# Redesigning a minibinder against a metagenomic tail protein

The target is a tail protein identified in metagenomes, or possibly one domain of it.

Target sequence: MTDIPKMEDVIEPVVQAFKDELEATGLFDEIDEGENVYEGSGMKAMVLPGPDTIKNVGMQKLEHQILMYVIILSGEEDTTPTVLRKEMYPAYDALMADLTHGGTCWVALPTLWSPGFLEWAGKTYVGILSNWIVRVYQTYTPLGA

Starting binder: QQFLNLSDEQREMLRRMLRAARKHLKKMKKNGASPEEIREFLEFVLEALSQFGGFGPIDVDELEDFLSQ

A model of the two together, with the target as the first chain:
Amino acid sequence: MTDIPKMEDVIEPVVQAFKDELEATGLFDEIDEGENVYEGSGMKAMVLPGPDTIKNVGMQKLEHQILMYVIILSGEEDTTPTVLRKEMYPAYDALMADLTHGGTCWVALPTLWSPGFLEWAGKTYVGILSNWIVRVYQTYTPLGA
Amino acid sequence: QQFLNLSDEQREMLRRMLRAARKHLKKMKKNGASPEEIREFLEFVLEALSQFGGFGPIDVDELEDFLSQ
């Protein structure tokens, strides 16, 4: 059964593409997948894959629809949700410059962009919660081919 | 108006998303995407719109016309 596609093989390239695109903006001091505690005074972004709904759509093809979270935290003491929203338009636009994210997915689109106050690792930040639907099609070879 | 009951902020974010969708559709057509591929993309855009802005269903053909302008 090792020939069946793994969820990690679909999700990781998309996550990395999102991280690379955010990195290219120059806006963030730290970009990760939520594994680190943020202790800086600048900007952090996190790319967090959520549920992956998988359908077999025929012709040896799987359809993945992944809910991805992109979370932005400001470590700045004087910021507000309104200020952060305006500062982060370039990050929103960067994630939509290439909807295929370098060919790692078929298409990704945002479904939420919500500035506000976020709790992360026991601390409250001014931040942005965003949700993205990501569609990936995966062709597989039947076992024994 | 498909944007009833939306804040000015929500309208701006949707405008930016639709601009990106228009750009992508243009690339698909330039690259020879089939009518089936184009319909699938437009349906995905409608799904995103329904979640983001709370839109009711819109006609796929009307969306394509809007994005092709």

Every structure and binding outcome here comes from prediction, not from experiment.

## 1. Ala20→Val/Phe44→Tyr/Phe52→Ile

This mutant is predicted to engage the target less strongly than the starting binder, which serves as the current lead. On the binder's first helix, Val20 keeps alanine's contact with target Met96 and adds Leu99. On the second helix, Tyr44 gains hydrogen bonds to the target backbone from Ile133 to Arg135 but gives up phenylalanine's contact with Ala108.

Phe52 lies against target Pro110, Thr111 and Leu112, whereas Ile52 reaches only Thr111. The new polar bonds may not repay the lost packing, though no single substitution can take the blame.

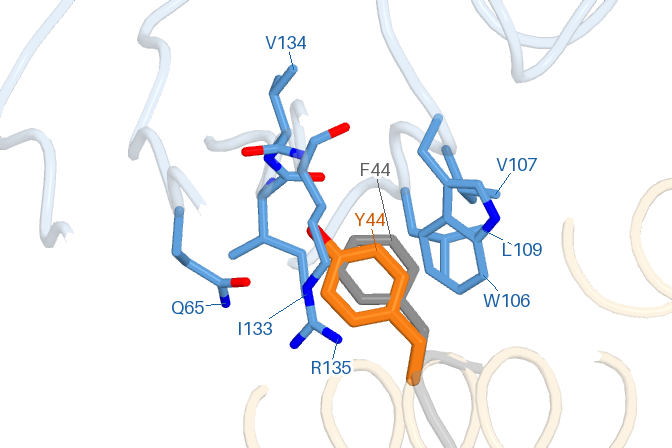
Phe44→Tyr near target Trp106, Val107, Leu109 and Ile133 to Arg135, with the old side chain in gray, the new one in orange and target residues in blue. In every panel, a dashed line is a polar contact in that particular model; a bond that most other predictions lack is treated as absent in the text.

## 2. Glu40→Arg/Glu47→Gln

With these second-helix substitutions, the complex is expected to form about as readily as the current lead's. Glu40 makes a salt bridge with target Arg135 and a hydrogen bond with Tyr137, but sits near the like-charged Glu63. Arg40 sheds both the bonds and that repulsion, resting on Trp106 and Tyr137, so gain and loss may cancel.

Gln47 trades glutamate's bonds with target Gln65 and Arg135 for a hydrogen bond to Arg135, and stays against Ile133. The lead is unchanged.

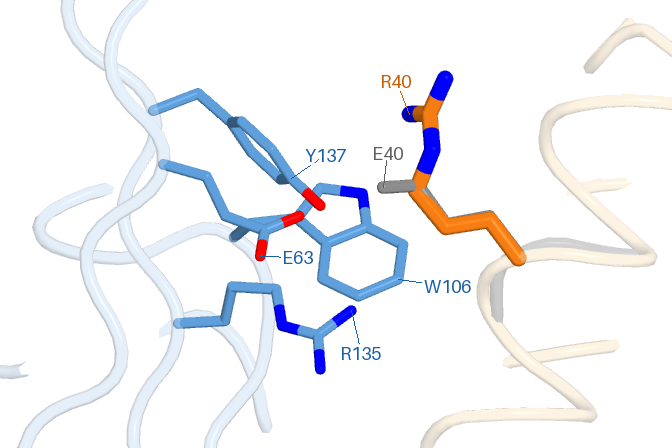
Glu40→Arg beside target Glu63, Trp106, Arg135 and Tyr137.

## 3. Glu12→Met/Phe44→Tyr

There is reason to expect that this pair makes binding much weaker. Met12, on the first helix, settles onto target Tyr89, which Glu12 only grazes, while binder Arg16 loses its contact with that ring.

Tyr44 hydrogen-bonds to the backbone of target Leu109 and Ile133 and again loses Ala108. A hydroxyl may suit this largely nonpolar patch poorly, since burying it means stripping away water. The contacts do not explain why the drop is so large.

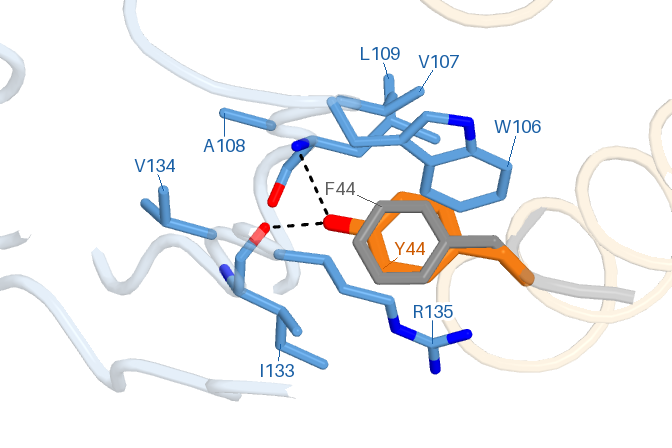
Phe44→Tyr among target Trp106 to Leu109 and Ile133 to Arg135.

## 4. Glu12→Val/Val45→Ile/Glu47→His

These substitutions appear, in the prediction, to impair binding. Val12 gains contact with target Tyr89, but on the second helix Ile45 scarcely meets Leu109, where valine sat despite being smaller. His47 loses glutamate's bonds to target Gln65 and Arg135 and only brushes Ile133. Binder Phe44 also slips off Ala108, suggesting that this helix sits less snugly.

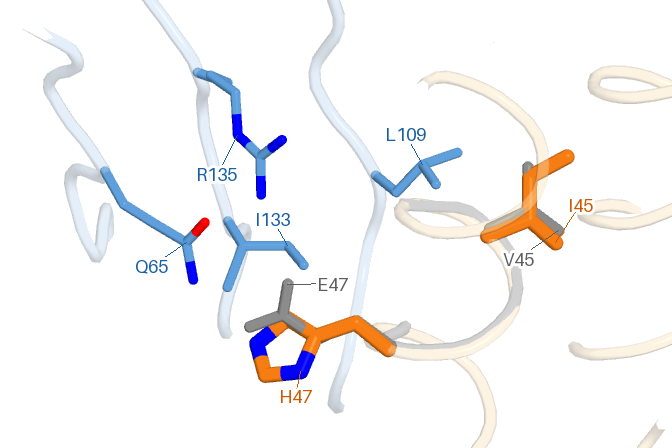
Glu47→His and Val45→Ile near target Gln65, Leu109, Ile133 and Arg135.

## 5. Met13→Ile/Phe52→Leu

Tighter binding is computed for this pair, which becomes the current lead. Ile13 loses methionine's contact with target Tyr89 but keeps Tyr92, Trp113 and the backbone hydrogen bond involving Tyr92. Leu52 covers Pro110, Thr111 and Leu112 just as phenylalanine did.

Leucine branches farther from the backbone than isoleucine, which may be why it spans a stretch that Ile52 did not. The contacts give no clear reason for the gain, and either substitution could be responsible.

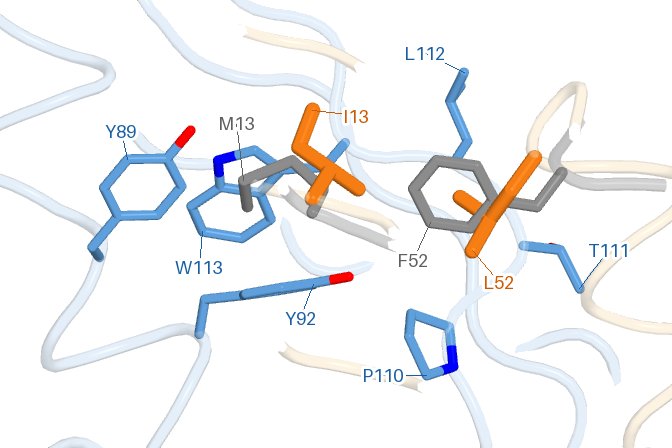
Phe52→Leu and Met13→Ile against target Tyr89, Tyr92 and Pro110 to Trp113.

## 6. Met17→Ala/Val45→Ala/Pro57→Gly

This mutant is modelled as engaging the target more strongly than the current lead, and replaces it. Met17 on the first helix lay against target Met96, Leu109 and Pro110, and Val45 against Leu109. The alanines hardly touch the target, and loop position 57 has no lasting contact before or after.

Elsewhere, binder Ala48 now reaches target Ile133 and Leu52 makes a backbone-to-backbone hydrogen bond with Thr111, while Glu47 loses its salt bridge to Arg135. Smaller side chains may let the second helix settle closer, although added loop flexibility could also contribute.

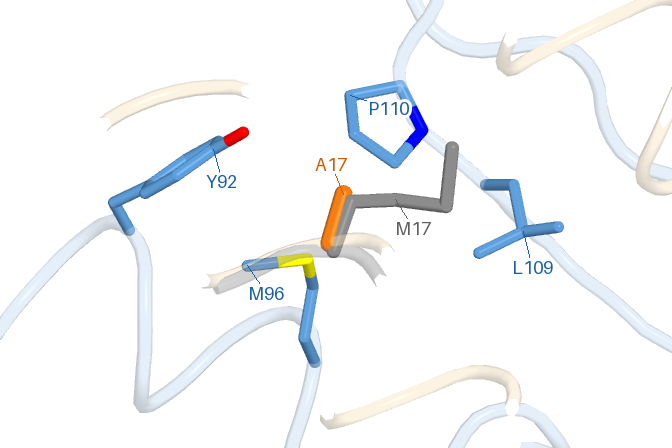
Met17→Ala near target Tyr92, Met96, Leu109 and Pro110.

## 7. Glu40→Arg/Gln51→Lys

The complex is predicted to form about as readily with this pair, so the lead stands. Arg40 again exchanges glutamate's polar bonds, and its repulsion from target Glu63, for packing on Trp106 and Tyr137. Near the end of the second helix, Lys51 leans on target Thr111 as glutamine did, a contact that probably needs only the side chain's carbon stem.

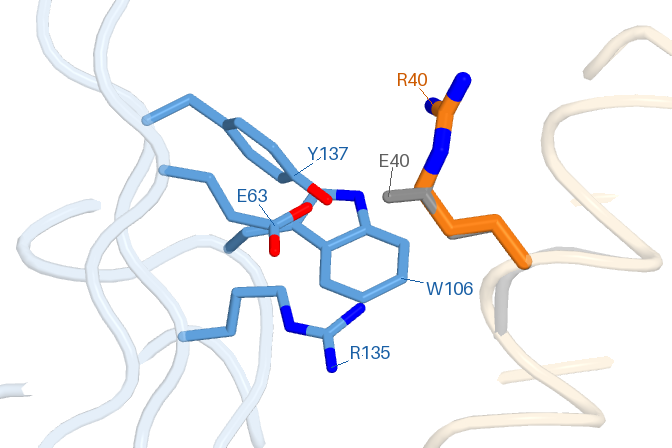
Glu40→Arg with target Glu63, Trp106, Arg135 and Tyr137.

## 8. Glu40→Arg/Glu47→Gln

On the updated lead, this pair is expected to make binding neither stronger nor weaker, and is not kept. Arg40 behaves as before. Gln47 drops the hydrogen bond to target Gln65 but stays on Ile133. Even without either acid, the binder seems to lose little on balance.

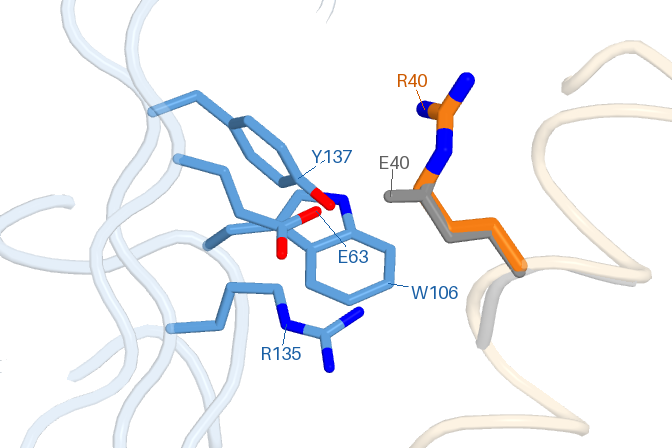
Glu40→Arg next to target Glu63, Trp106, Arg135 and Tyr137.

## 9. Glu47→Gln/Gln51→Lys

These substitutions appear to leave predicted binding much as it is, and the lead stays. Gln47 still touches target Ile133 without bonding to Gln65, and Lys51 preserves the contact with Thr111. Packing seems to matter more than charge at both positions.

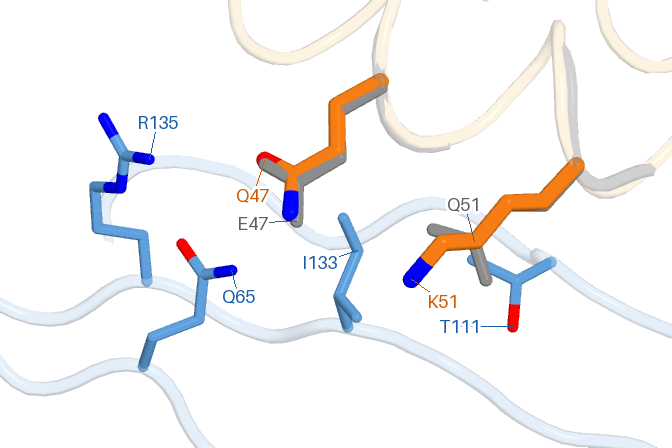
Glu47→Gln and Gln51→Lys beside target Gln65, Thr111, Ile133 and Arg135.

## 10. Lys23→Arg/Gln51→Lys/Phe66→Tyr

Computed binding is essentially unaltered for this mutant, as is the lead. On the first helix, Lys23 hydrogen-bonds to the backbone of target Ala97, and Arg23 bonds to that of Met96 instead, a like-for-like exchange. Lys51 remains on Thr111. Position 66, on the third helix, has no persistent target contact with either ring.

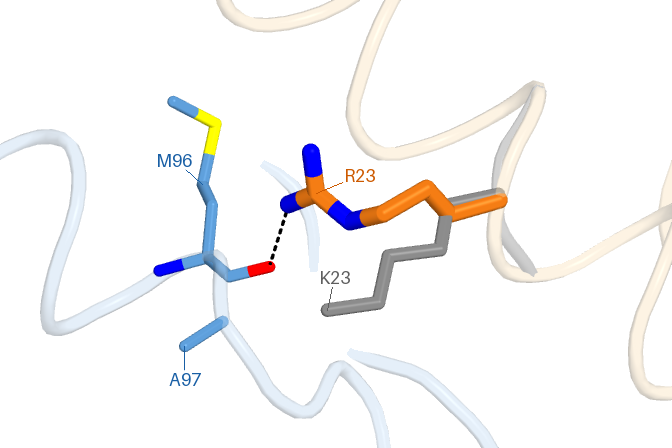
Lys23→Arg near target Met96 and Ala97.

## 11. Glu9→Asp/Glu47→Gln/Asp59→Thr

This mutant is predicted to engage the target about as strongly as the current lead, which stays in place. Asp9, early in the first helix, is shorter than glutamate yet keeps the packing and salt bridge with target Arg85. Gln47 this time retains both the Gln65 hydrogen bond and the Ile133 contact. Loop position 59 makes no regular target contact in either form.

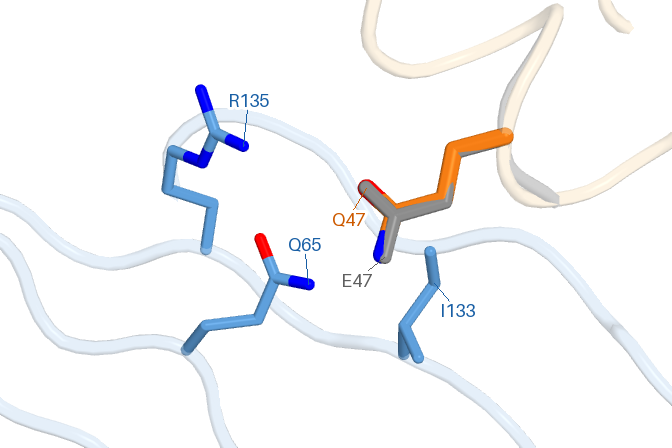
Glu47→Gln with target Gln65, Ile133 and Arg135.

## 12. Arg15→Lys/Glu47→Gln

With this pair, the complex is expected to form about as readily, and neither substitution is carried forward. Position 15 on the first helix keeps its positive charge and still has no stable target partner. Gln47 holds target Ile133 but not Gln65. That hydrogen bond comes and goes among the Gln47 mutants with no evident consequence.

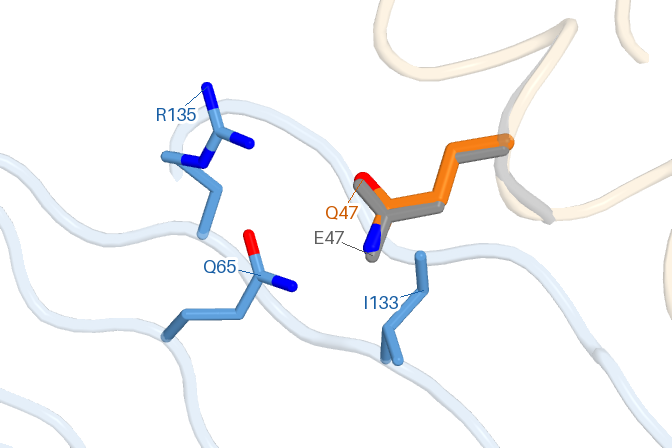
Glu47→Gln near target Gln65, Ile133 and Arg135.

## 13. Glu9→Arg/Phe41→Thr/Phe44→Ala

There is reason to expect far weaker binding from these substitutions. The prediction cannot place the mutant reliably, so its contacts are unknown.

In the current lead, Phe41 on the second helix covers target Leu99, Trp106 and Val107, while Phe44 spans Trp106 to Leu109, Ile133 and Arg135. Threonine and alanine offer much less nonpolar surface, and Arg9 replaces the acidic partner of target Arg85 with a like charge. Any of these could contribute.

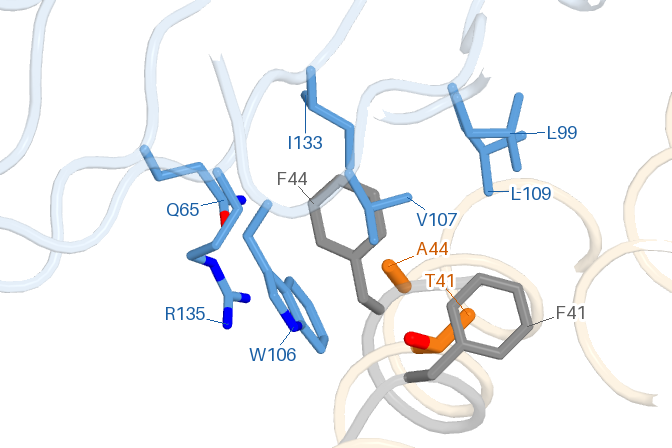
Phe44→Ala and Phe41→Thr, overlaid on the earlier design's pose, near target Leu99, Trp106, Val107, Leu109, Ile133 and Arg135.

## 14. Glu12→Lys/Ile13→Thr/Phe44→Ile

In the model, this combination appears to impair binding. Lys12 only skims target Tyr89, which Glu12 rests on in the current lead, while Thr13 keeps isoleucine's contacts. Ile44 holds target Trp106, Val107 and Arg135 but misses Ala108, Leu109 and Ile133.

Binder Met28 gains target Trp106, but His24 loses Val107, Glu47 loses Gln65 and Ala48 loses Ile133. A compact, branched side chain at 44 probably cannot cover these strands as a flat ring does.

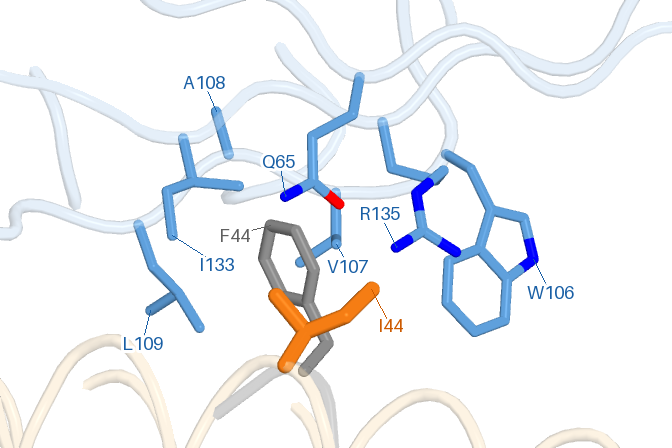
Phe44→Ile facing target Trp106 to Leu109, Ile133 and Arg135.

## 15. Arg19→Asn/Glu47→Gln

Binding is computed to be about the same for this pair, leaving the lead as it is. Neither arginine nor asparagine at 19, on the first helix, holds a target contact, so that charge seems dispensable. Gln47 again keeps target Ile133 and lets go of Gln65.

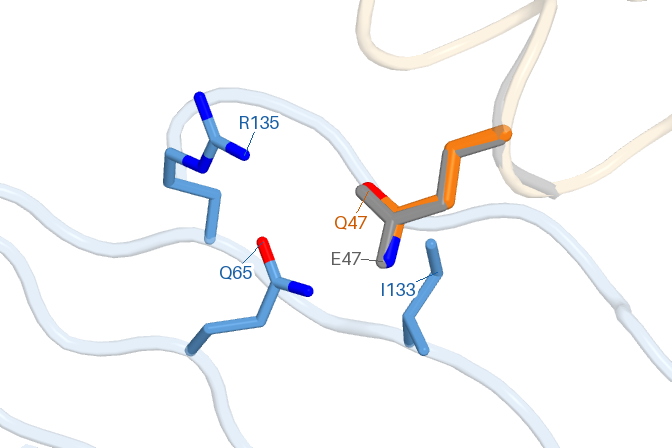
Glu47→Gln alongside target Gln65, Ile133 and Arg135.

## 16. Phe41→Leu/Ala48→Glu

This mutant is predicted to engage the target far less strongly than the current lead. The binder shifts position, and neither new residue finds a lasting contact. Binder Phe44 also loses target Ala108, and Glu47 leaves Gln65 and Ile133.

Ala48 fits against target Leu109 and Ile133, a nonpolar spot likely to resist a larger, charged side chain. Losing Phe41's ring from Leu99, Trp106 and Val107 could matter just as much.

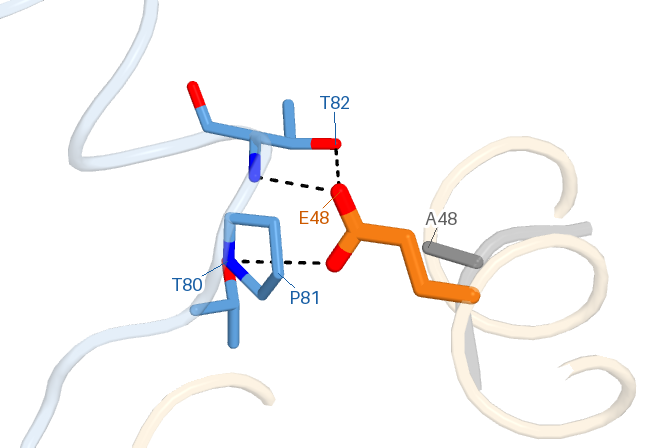
Ala48→Glu, with the old binder overlaid on the new pose, and target Thr80, Pro81 and Thr82.

## What this target wants from a binder

The best design is mutant 6, carrying Met13→Ile/Met17→Ala/Val45→Ala/Phe52→Leu/Pro57→Gly. It is predicted to bind more tightly than the starting binder, with a confidently modelled interface.

Final binder: QQFLNLSDEQREILRRALRAARKHLKKMKKNGASPEEIREFLEFALEALSQLGGFGGIDVDELEDFLSQ

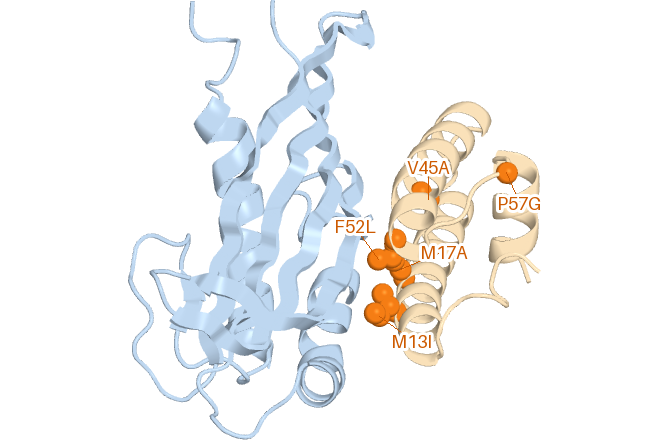
The final complex, with the target in pale blue, the binder in pale orange and side chains that differ from the start as orange spheres.

The predictions favor a nonpolar core on the binder's second helix: phenylalanines at 41 and 44 over target Trp106 and its neighbors, a small Ala48 against Leu109 and Ile133, and Leu52 along Pro110 to Leu112. Alanines at 17 and 45 are favored in combination with Gly57.

On the first helix, the best design sets Ile13 against target Tyr92 and Trp113, Ala20 against Met96, and His24 against Leu99 and Val107. It pairs an acid at 9 with target Arg85, Arg16 with Asp93, and Lys27 with Asp98. Arginine at 40, glutamine at 47 and lysine at 51 are tolerated without predicted gain.

The predictions argue against replacing either core phenylalanine, even with tyrosine at 44, and against putting a bulky charged residue at 48. Each of these changes came with others, so the individual costs remain inferences.